Interviewer: The target is a TetR family transcriptional regulator from Microbacteriaceae: MSSTSDRATSDRPTGRPRTIDPDAVSLVALRLFDEQGFDAVSMDDVATAAGVSRRSLFRLFPNKAALVWGGLDEFASRFGDALRERPSTESSSVALRAAYRIGATFPDDAVEVTRHRLRVIRANPSLEHVGAATVTSLTDAIVRFVAERDGATPDDLAVSVRAHALAAAASAALTWWALHGDGRPEDVVDRALALLA

The starting binder is this nanobody: QVQLVESGGGLVQPGGSLRLSCAASGFDVLFHYMTWVRQAPGKGPEWIATIMFLGITLYADSTKGRFTISRDNAKNTLYLQMTSLKPEDTALYYCARMRKYSGDVDDIEYRGPGTQVTVSS

This is the structural model for those sequences.
Amino acid sequence: MSSTSDRATSDRPTGRPRTIDPDAVSLVALRLFDEQGFDAVSMDDVATAAGVSRRSLFRLFPNKAALVWGGLDEFASRFGDALRERPSTESSSVALRAAYRIGATFPDDAVEVTRHRLRVIRANPSLEHVGAATVTSLTDAIVRFVAERDGATPDDLAVSVRAHALAAAASAALTWWALHGDGRPEDVVDRALALLA
Amino acid sequence: QVQLVESGGGLVQPGGSLRLSCAASGFDVLFHYMTWVRQAPGKGPEWIATIMFLGITLYADSTKGRFTISRDNAKNTLYLQMTSLKPEDTALYYCARMRKYSGDVDDIEYRGPGTQVTVSS
Repeated sequence: MSSTSDRATSDRPTGRPRTIDPDAVSLVALRLFDEQGFDAVSMDDVATAAGVSRRSLFRLFPNKAALVWGGLDEFASRFGDALRERPSTESSSVALRAAYRIGATFPDDAVEVTRHRLRVIRANPSLEHVGAATVTSLTDAIVRFVAERDGATPDDLAVSVRAHALAAAASAALTWWALHGDGRPEDVVDRALALLA
Repeated sequence: QVQLVESGGGLVQPGGSLRLSCAASGFDVLFHYMTWVRQAPGKGPEWIATIMFLGITLYADSTKGRFTISRDNAKNTLYLQMTSLKPEDTALYYCARMRKYSGDVDDIEYRGPGTQVTVSS
């Protein structure tokens, strides 16, 4: 993708030997946030520490919240694809447990950054607030999945309770893992959801 | 299977507005990087805007402030609100599900056939 502000026909035809690794930049930022406090670290501080220009940083991360929350899109993608691929014969609880395990299966090189990300979110109420609408949307999607699988409606008590309980357990498990766990995040999530079976 | 279908294009005068829609099926737009791309005649594809899982939005410099990406998760639909349209915005506009966030059209996993926007007086 070319920058529109400086694009010439072949203005970068030969010469872009380096691309910015968003995960590497995120890790630098999250370590700074964890060490110095989220509010105390500026986007300029992140750019300097990561060795990238301010312009390059803002092209990938429009604000500090994006540096923290942006990597959870990978979880969401794995979870959503996995859930849609679950056999129609599985109960909603079995399907969700499997999808959550798959969603939480971060690559080895993303585990540390994910741990920092979750710690920063937990420590900063303003960041939790930014994510609240999306958590609601995710939970609503889970409610719809449970309703469809169980042959019920989204406002059914059992549907609502099951969807909310599983989502909350998964979230609690990831937070617990980030603070206290020393193993793989998917194993902790899977164990947590088994407690509700 | 995965399907994306755009609508809302048409002929509009300079300074005008249009709202494009992209109906998705076979997956939930909530869980994916969803993007609008445009391609003018004789030109390569140009990334316009992306909306991420958390609702965070990114815009190309050329359309920032004039175009707004949004989604309705309940309707599984992506939108592009375009205002202050200029002749250079004339292009085929299509939505895409990205394999990953990068702003790089080479990372498109699925796209729709597009809807034509023509800005002329």

Designer: Every structure and binding outcome here is a computed prediction, not a measurement.

Interviewer: With each chain numbered sequentially, the first trial is the binder's Tyr33→Phe, in CDR1. The tyrosine rests against the target's Asp73 and hydrogen-bonds to it. What happens?

Designer: Predicted binding is essentially unchanged, so Tyr33 stays. The binder shifts, and phenylalanine still meets Asp73 without the hydrogen bond, suggesting that the hydroxyl adds little.

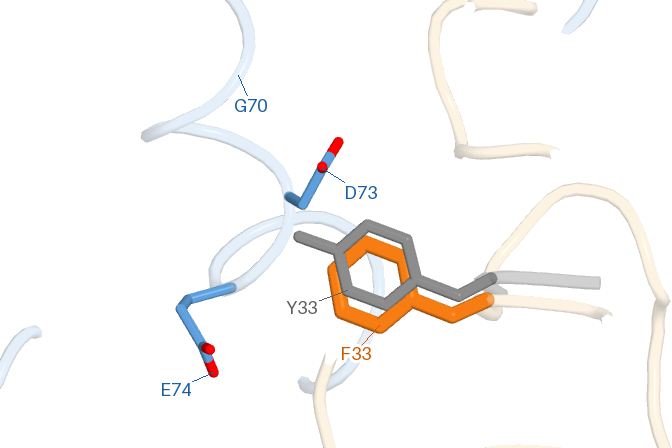
Tyr33→Phe, with the old side chain gray, the new one orange, and target Gly70, Asp73 and Glu74 blue. In every panel, a dashed line is a polar contact in that particular model; some don't hold up in repeat predictions, and the text doesn't count them.

Interviewer: Next door, His32 touches target Ser77 and hydrogen-bonds to Asp81. What about His32→Leu?

Designer: It is predicted to impair binding. No reliable pose emerges, so the lost hydrogen bond or flat ring is only a possible explanation.

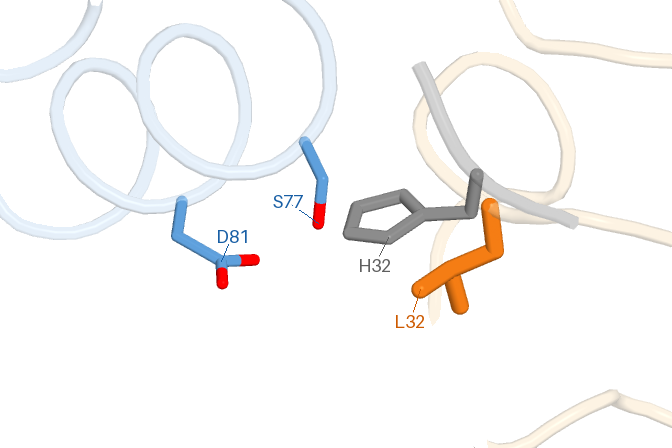
His32→Leu beside target Ser77 and Asp81.

Interviewer: Now Phe31→Val, Thr57→Asp and Lys100→His together. Phe31 lies among target Ala76, Phe79, Gly80, Leu138 and Ala141. Thr57, in CDR2, grazes target Pro62, and Lys100, in CDR3, has no stable contact.

Designer: Predicted binding is greatly reduced, and the binder cannot be placed with confidence. Valine may be too small for that nonpolar pocket, though the other mutations could contribute.

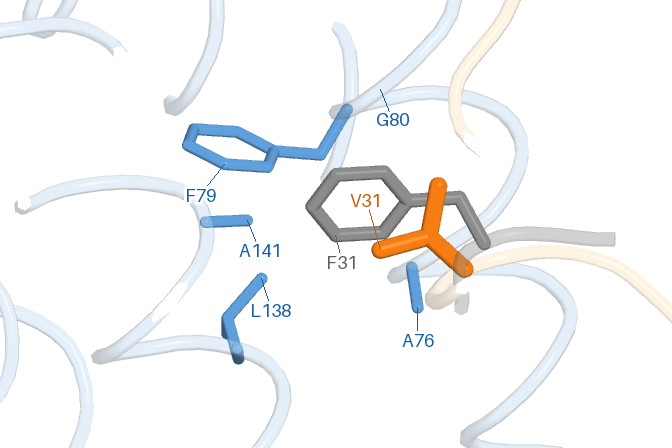
Phe31→Val among target Ala76, Phe79, Gly80, Leu138 and Ala141.

Interviewer: What about Leu54→Met in CDR2? The leucine sits against target Trp69 and Thr134, with a backbone hydrogen bond to the latter.

Designer: The modelled interaction gets stronger, and Met54 enters the working design. It keeps those contacts while the pose shifts, and the binder's framework Asn73 gains a backbone hydrogen bond to target Arg144. The flexible, unbranched side chain may let the loop settle better.

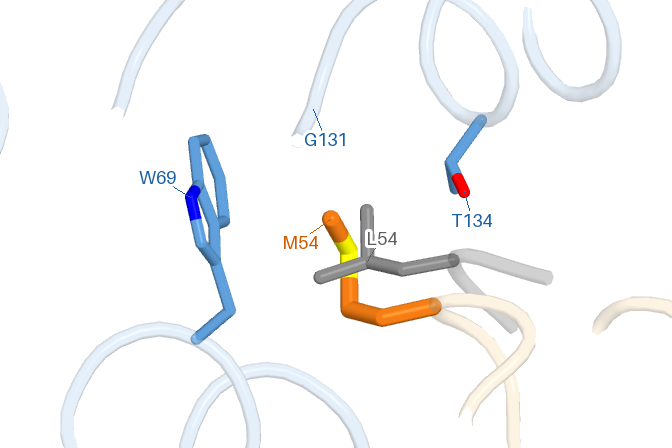
Leu54→Met beside target Trp69, Gly131 and Thr134.

Interviewer: On that design come Phe31→Val, His32→Asn and Asp106→Thr. Phe31 occupies its pocket, His32 meets target Ser77 and Asp81, and Asp106, in CDR3, brushes target Arg16.

Designer: The combination is computed to be strongly unfavorable, with no dependable pose. Removing the Phe31 ring is again a plausible cause, but it isn't isolated.

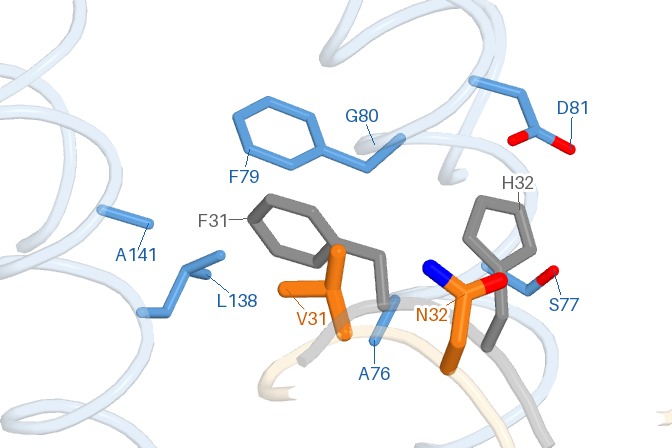
Phe31→Val and His32→Asn near target Ser77, Phe79, Asp81 and Leu138.

Interviewer: And Tyr33→Ala with Tyr101→Pro? Tyr33 now touches target Asp73 and hydrogen-bonds to Glu74, while Tyr101, in CDR3, lies against target Pro22 and Leu60.

Designer: Predicted binding is improved, and both are carried forward. Ala33 only grazes target Asp73, which Pro101 now contacts. The binder shifts and loses its bond to Arg144, but its Met52, Phe53 and Ile56 gain contacts with target Gly70, Leu72 and Trp69, respectively. Removing two bulky rings may let CDR2 sit closer to the helices.

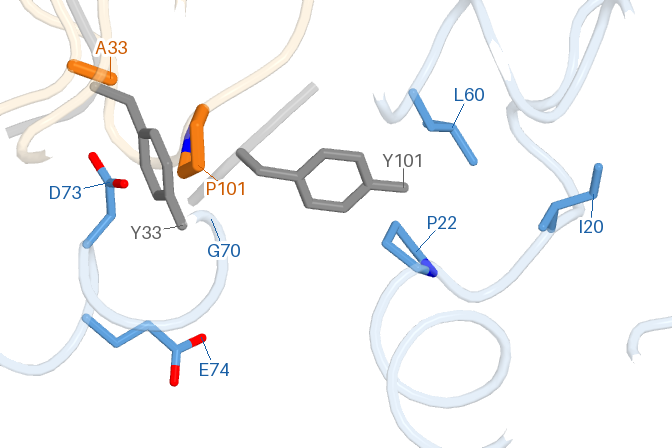
Tyr33→Ala and Tyr101→Pro with target Pro22, Leu60, Asp73 and Glu74.

Interviewer: Leu30, in CDR1, rests on target Ser137 and Leu138. How does Leu30→Phe fare?

Designer: The modelled interaction stays about the same, so Leu30 remains. The ring also reaches target Thr134, but contacts elsewhere disappear, including binder Ile56 against target Trp69. Gains and losses may cancel.

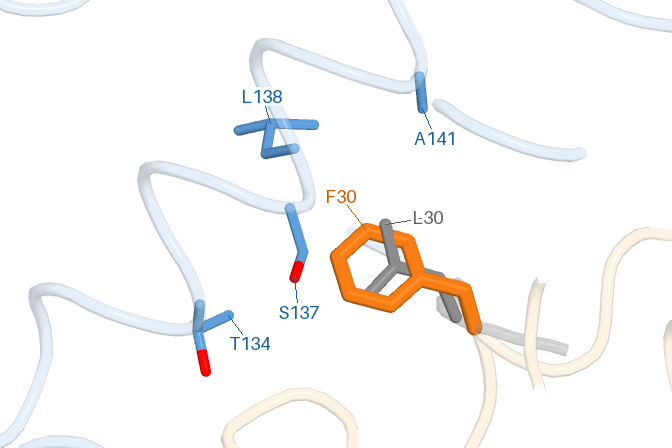
Leu30→Phe beside target Thr134, Ser137, Leu138 and Ala141.

Interviewer: Consider Met54→Gly, Arg97→Tyr and Asp104→Gly. Met54 now touches target Trp69, Leu72, Gly131 and Thr134. In CDR3, Arg97 forms a salt bridge with target Asp81, and Asp104 has no lasting partner.

Designer: The modelled interaction gets much weaker. Gly54 keeps only the backbone bond to Thr134, and neither Tyr97 nor Gly104 holds a contact. Losing both nonpolar packing and a charge pair probably explains it.

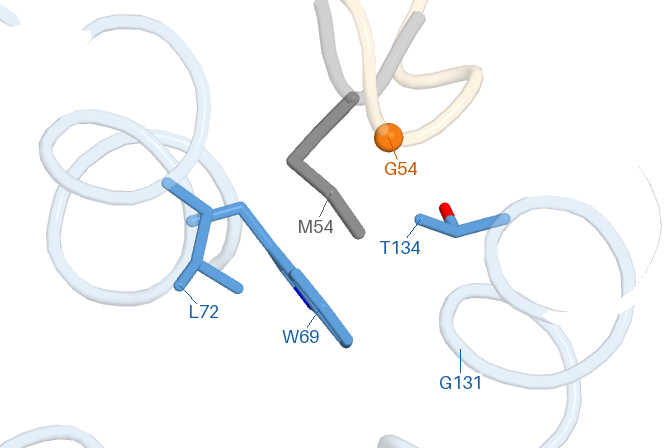
Met54→Gly beside target Trp69, Leu72, Gly131 and Thr134.

Interviewer: What of Phe53→Lys with Leu58→Tyr, both in CDR2? Phe53 lies against target Leu72, Asp73, Ala76 and Thr134, and Leu58 against target Pro62.

Designer: They are predicted to impair binding severely. No trustworthy pose results, but a charged lysine may suit the ring's partly nonpolar site poorly, even with an aspartate nearby. Tyr58 could share the blame.

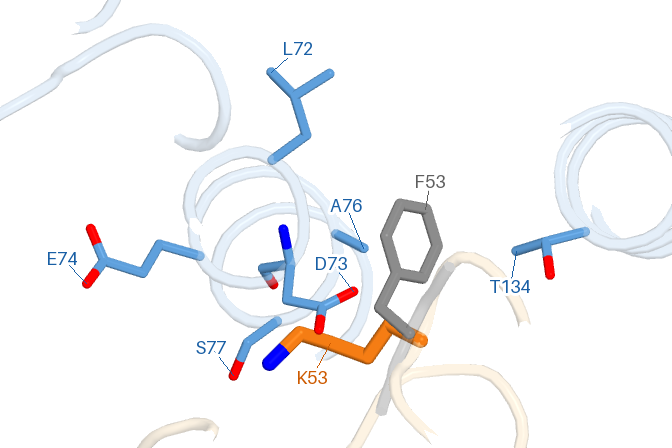
Phe53→Lys near target Leu72, Asp73, Ala76 and Thr134.

Interviewer: Next are Ala33→Ser, Leu58→Phe and Asp106→Gly. Leu58 sits on target Pro62, while Ala33 and Asp106 just brush target Asp73 and Asp11, respectively.

Designer: Predicted binding is about unchanged, and none is kept. Ser33 and Phe58 retain the old contacts, and Gly106 has no stable one. The shifted binder trades some contacts for others, so these positions appear to have some latitude.

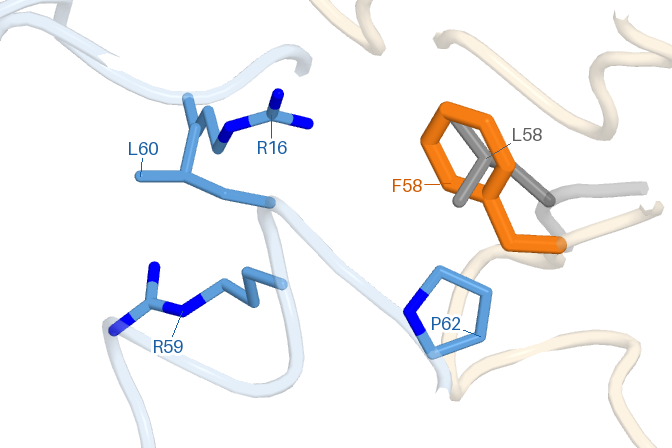
Leu58→Phe near target Arg16, Arg59, Leu60 and Pro62.

Interviewer: And Leu30→Gly alone, at the position touching target Ser137 and Leu138?

Designer: It is computed to be unfavorable. Glycine holds neither contact, and CDR2 loses some packing as the pose shifts. Since phenylalanine is tolerated, a sizeable nonpolar side chain here seems to help seat the binder.

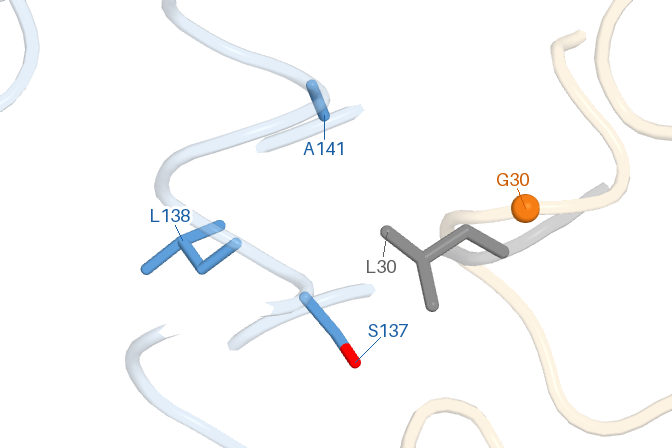
Leu30→Gly beside target Ser137, Leu138 and Ala141.

Interviewer: How about Phe53→His, Ile56→Tyr and Asp106→Val? Besides its packing, Phe53 makes a backbone hydrogen bond to target Asp73. Ile56 touches target Pro62, Ala66 and Trp69, and Asp106 grazes target Asp11.

Designer: Predicted binding is sharply reduced. His53 loses that bond and target Leu72, Tyr56 exchanges target Trp69 for Ala65, and Val106 has no regular partner. The binder's Met52 and Met54 also lose contacts, suggesting that CDR2 as a whole fits less well.

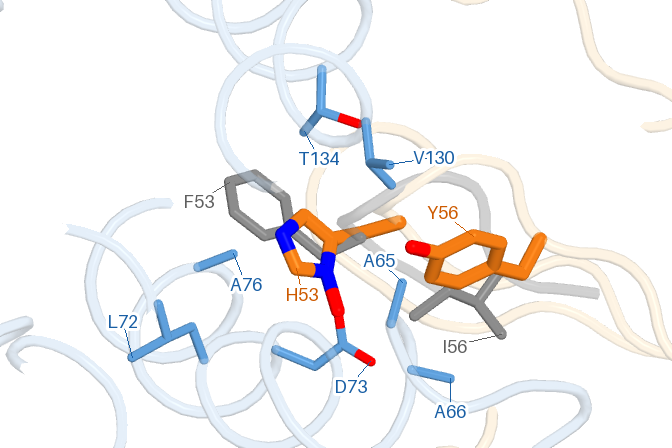
Phe53→His and Ile56→Tyr with target Ala65, Ala66, Leu72 and Asp73.

Interviewer: Take Phe31→Thr with Thr57→Ile. Phe31 is in its pocket by target Phe79 and Leu138, and Thr57 skims target Pro62.

Designer: The modelled interaction gets far weaker, and the binder's placement is uncertain. Small, polar threonine is probably a poor substitute for the ring, although Ile57's effect can't be separated.

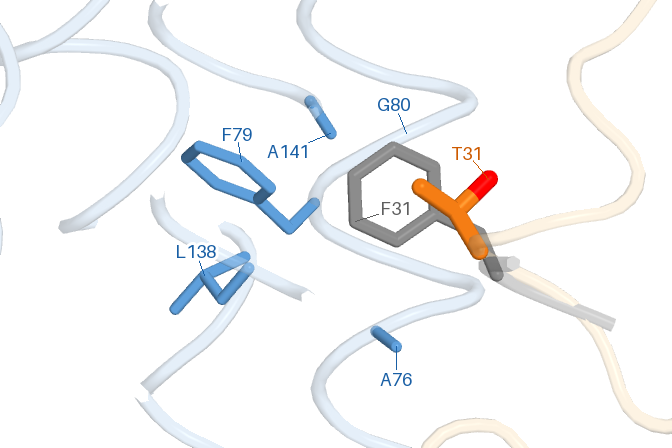
Phe31→Thr among target Ala76, Phe79, Gly80, Leu138 and Ala141.

Interviewer: What about Leu30→Ile, Met54→Phe and Asp106→Gly? Leu30 meets target Ser137 and Leu138, Met54 spans target Trp69, Leu72, Gly131 and Thr134, and Asp106 brushes target Asp11.

Designer: They are predicted to impair binding. Ile30 loses Leu138, Phe54 loses Leu72 and Gly131, and Gly106 holds nothing steadily. Positions 30 and 54 remain hydrophobic, so shape probably matters too.

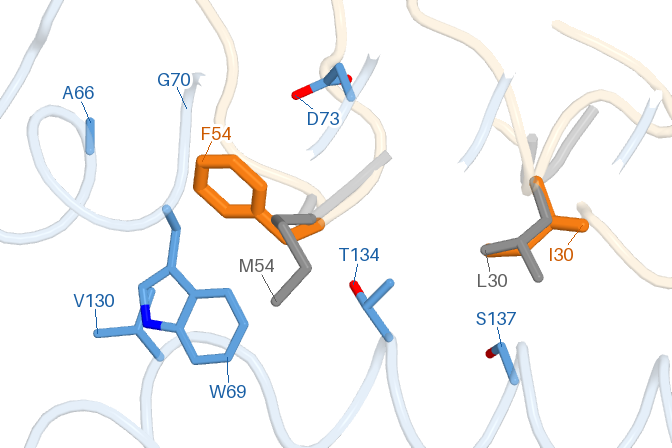
Leu30→Ile and Met54→Phe near target Trp69, Thr134 and Ser137.

Interviewer: Then Phe31→Arg, Thr57→Val and Arg97→Ser, changing the pocket residue, the light touch on target Pro62 and the salt bridge to target Asp81?

Designer: That is computed to be highly unfavorable. The binder adopts a different pose, with Arg31 merely grazing target Arg84, the Val57 backbone bonding to target Thr134 and Ser137, and Ser97 disengaged. A charge is probably unwelcome in the pocket, and losing the salt bridge may add to the cost.

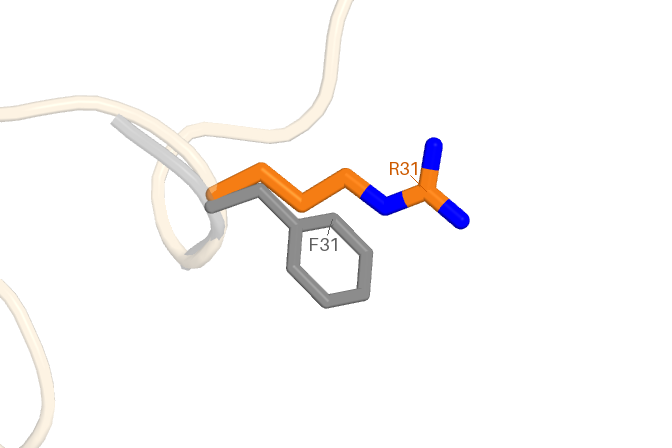
Phe31→Arg with the old binder laid onto the new pose and no target residue close enough to draw.

Interviewer: And His32→Phe, Ala33→Pro and Ser102→Trp? His32 now touches and hydrogen-bonds to target Ser77, Ala33 grazes target Asp73, and Ser102, in CDR3, has no stable contact.

Designer: They are predicted to improve binding, and all three join the working design. Phe32 lies across target Ser77, Gly80 and Asp81, and Pro33 brushes target Asp73 and Ser77. Trp102 reaches target Pro22, Leu60, Phe61 and Gly70, and hydrogen-bonds to the Leu60 backbone. Its indole seems well suited to a nonpolar patch with a free backbone acceptor, but no mutation can be credited alone.

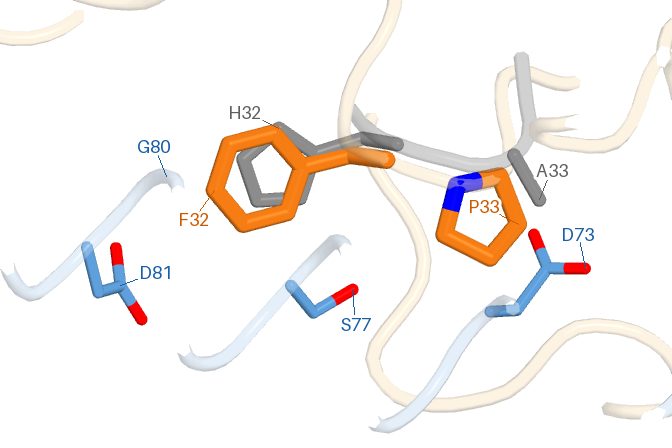
His32→Phe and Ala33→Pro beside target Asp73, Ser77, Gly80 and Asp81.

Interviewer: From there, what about Phe31→Tyr, Pro101→His and Trp102→Ile? Phe31 fills its pocket, Pro101 touches target Asp73, and Trp102 covers that patch.

Designer: Predicted binding is greatly reduced. Tyr31 keeps its backbone bonds to target Ser77 but loses Ala76 and Leu138. His101 moves to target Pro22, and Ile102 makes no lasting contact. Both the added hydroxyl and the missing indole may be costly.

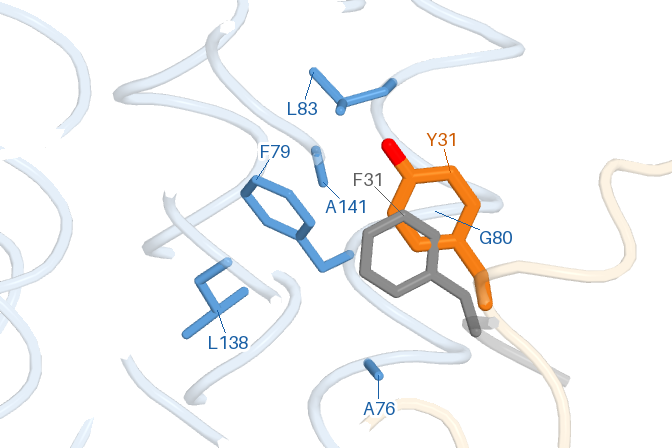
Phe31→Tyr among target Ala76, Phe79, Leu83, Leu138 and Ala141.

Interviewer: Which design comes out best overall?

Designer: The one carrying His32→Phe, Tyr33→Pro, Leu54→Met, Tyr101→Pro and Ser102→Trp, whose predicted binding is much improved over the start: QVQLVESGGGLVQPGGSLRLSCAASGFDVLFFPMTWVRQAPGKGPEWIATIMFMGITLYADSTKGRFTISRDNAKNTLYLQMTSLKPEDTALYYCARMRKPWGDVDDIEYRGPGTQVTVSS

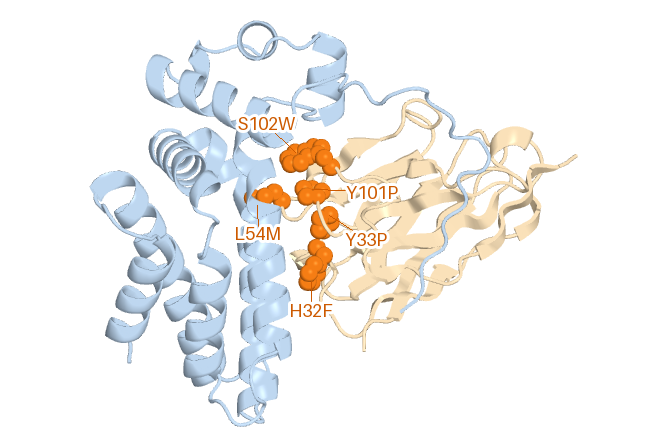
The final complex, with the target pale blue, the binder pale orange and side chains that differ from the start as orange spheres.

Interviewer: So what does this target want from a binder?

Designer: The predictions favor well-fitted nonpolar side chains against its helices. In CDR1, that means Phe31 in the pocket by target Phe79 and Leu138, with leucine or phenylalanine at 30. Position 32 seems to prefer a ring, and 33 can be compact. In CDR2, Met52, Phe53, a flexible Met54 and Ile56 cover the surface around target Trp69 and Leu72. In CDR3, the favored combination sets Pro101 against target Asp73 and a large Trp102 by target Leu60.

Around this core, the best model keeps salt bridges from binder Asp28, Asp61 and Arg97 to target Arg84, Arg55 and Asp81, respectively.

The predictions disfavor glycine at 30 and leucine at 32. They also argue against small, polar or charged replacements for Phe31 and Phe53, glycine or a rigid ring at 54, and giving up Arg97 or Trp102, though that evidence comes from mutations made in combination.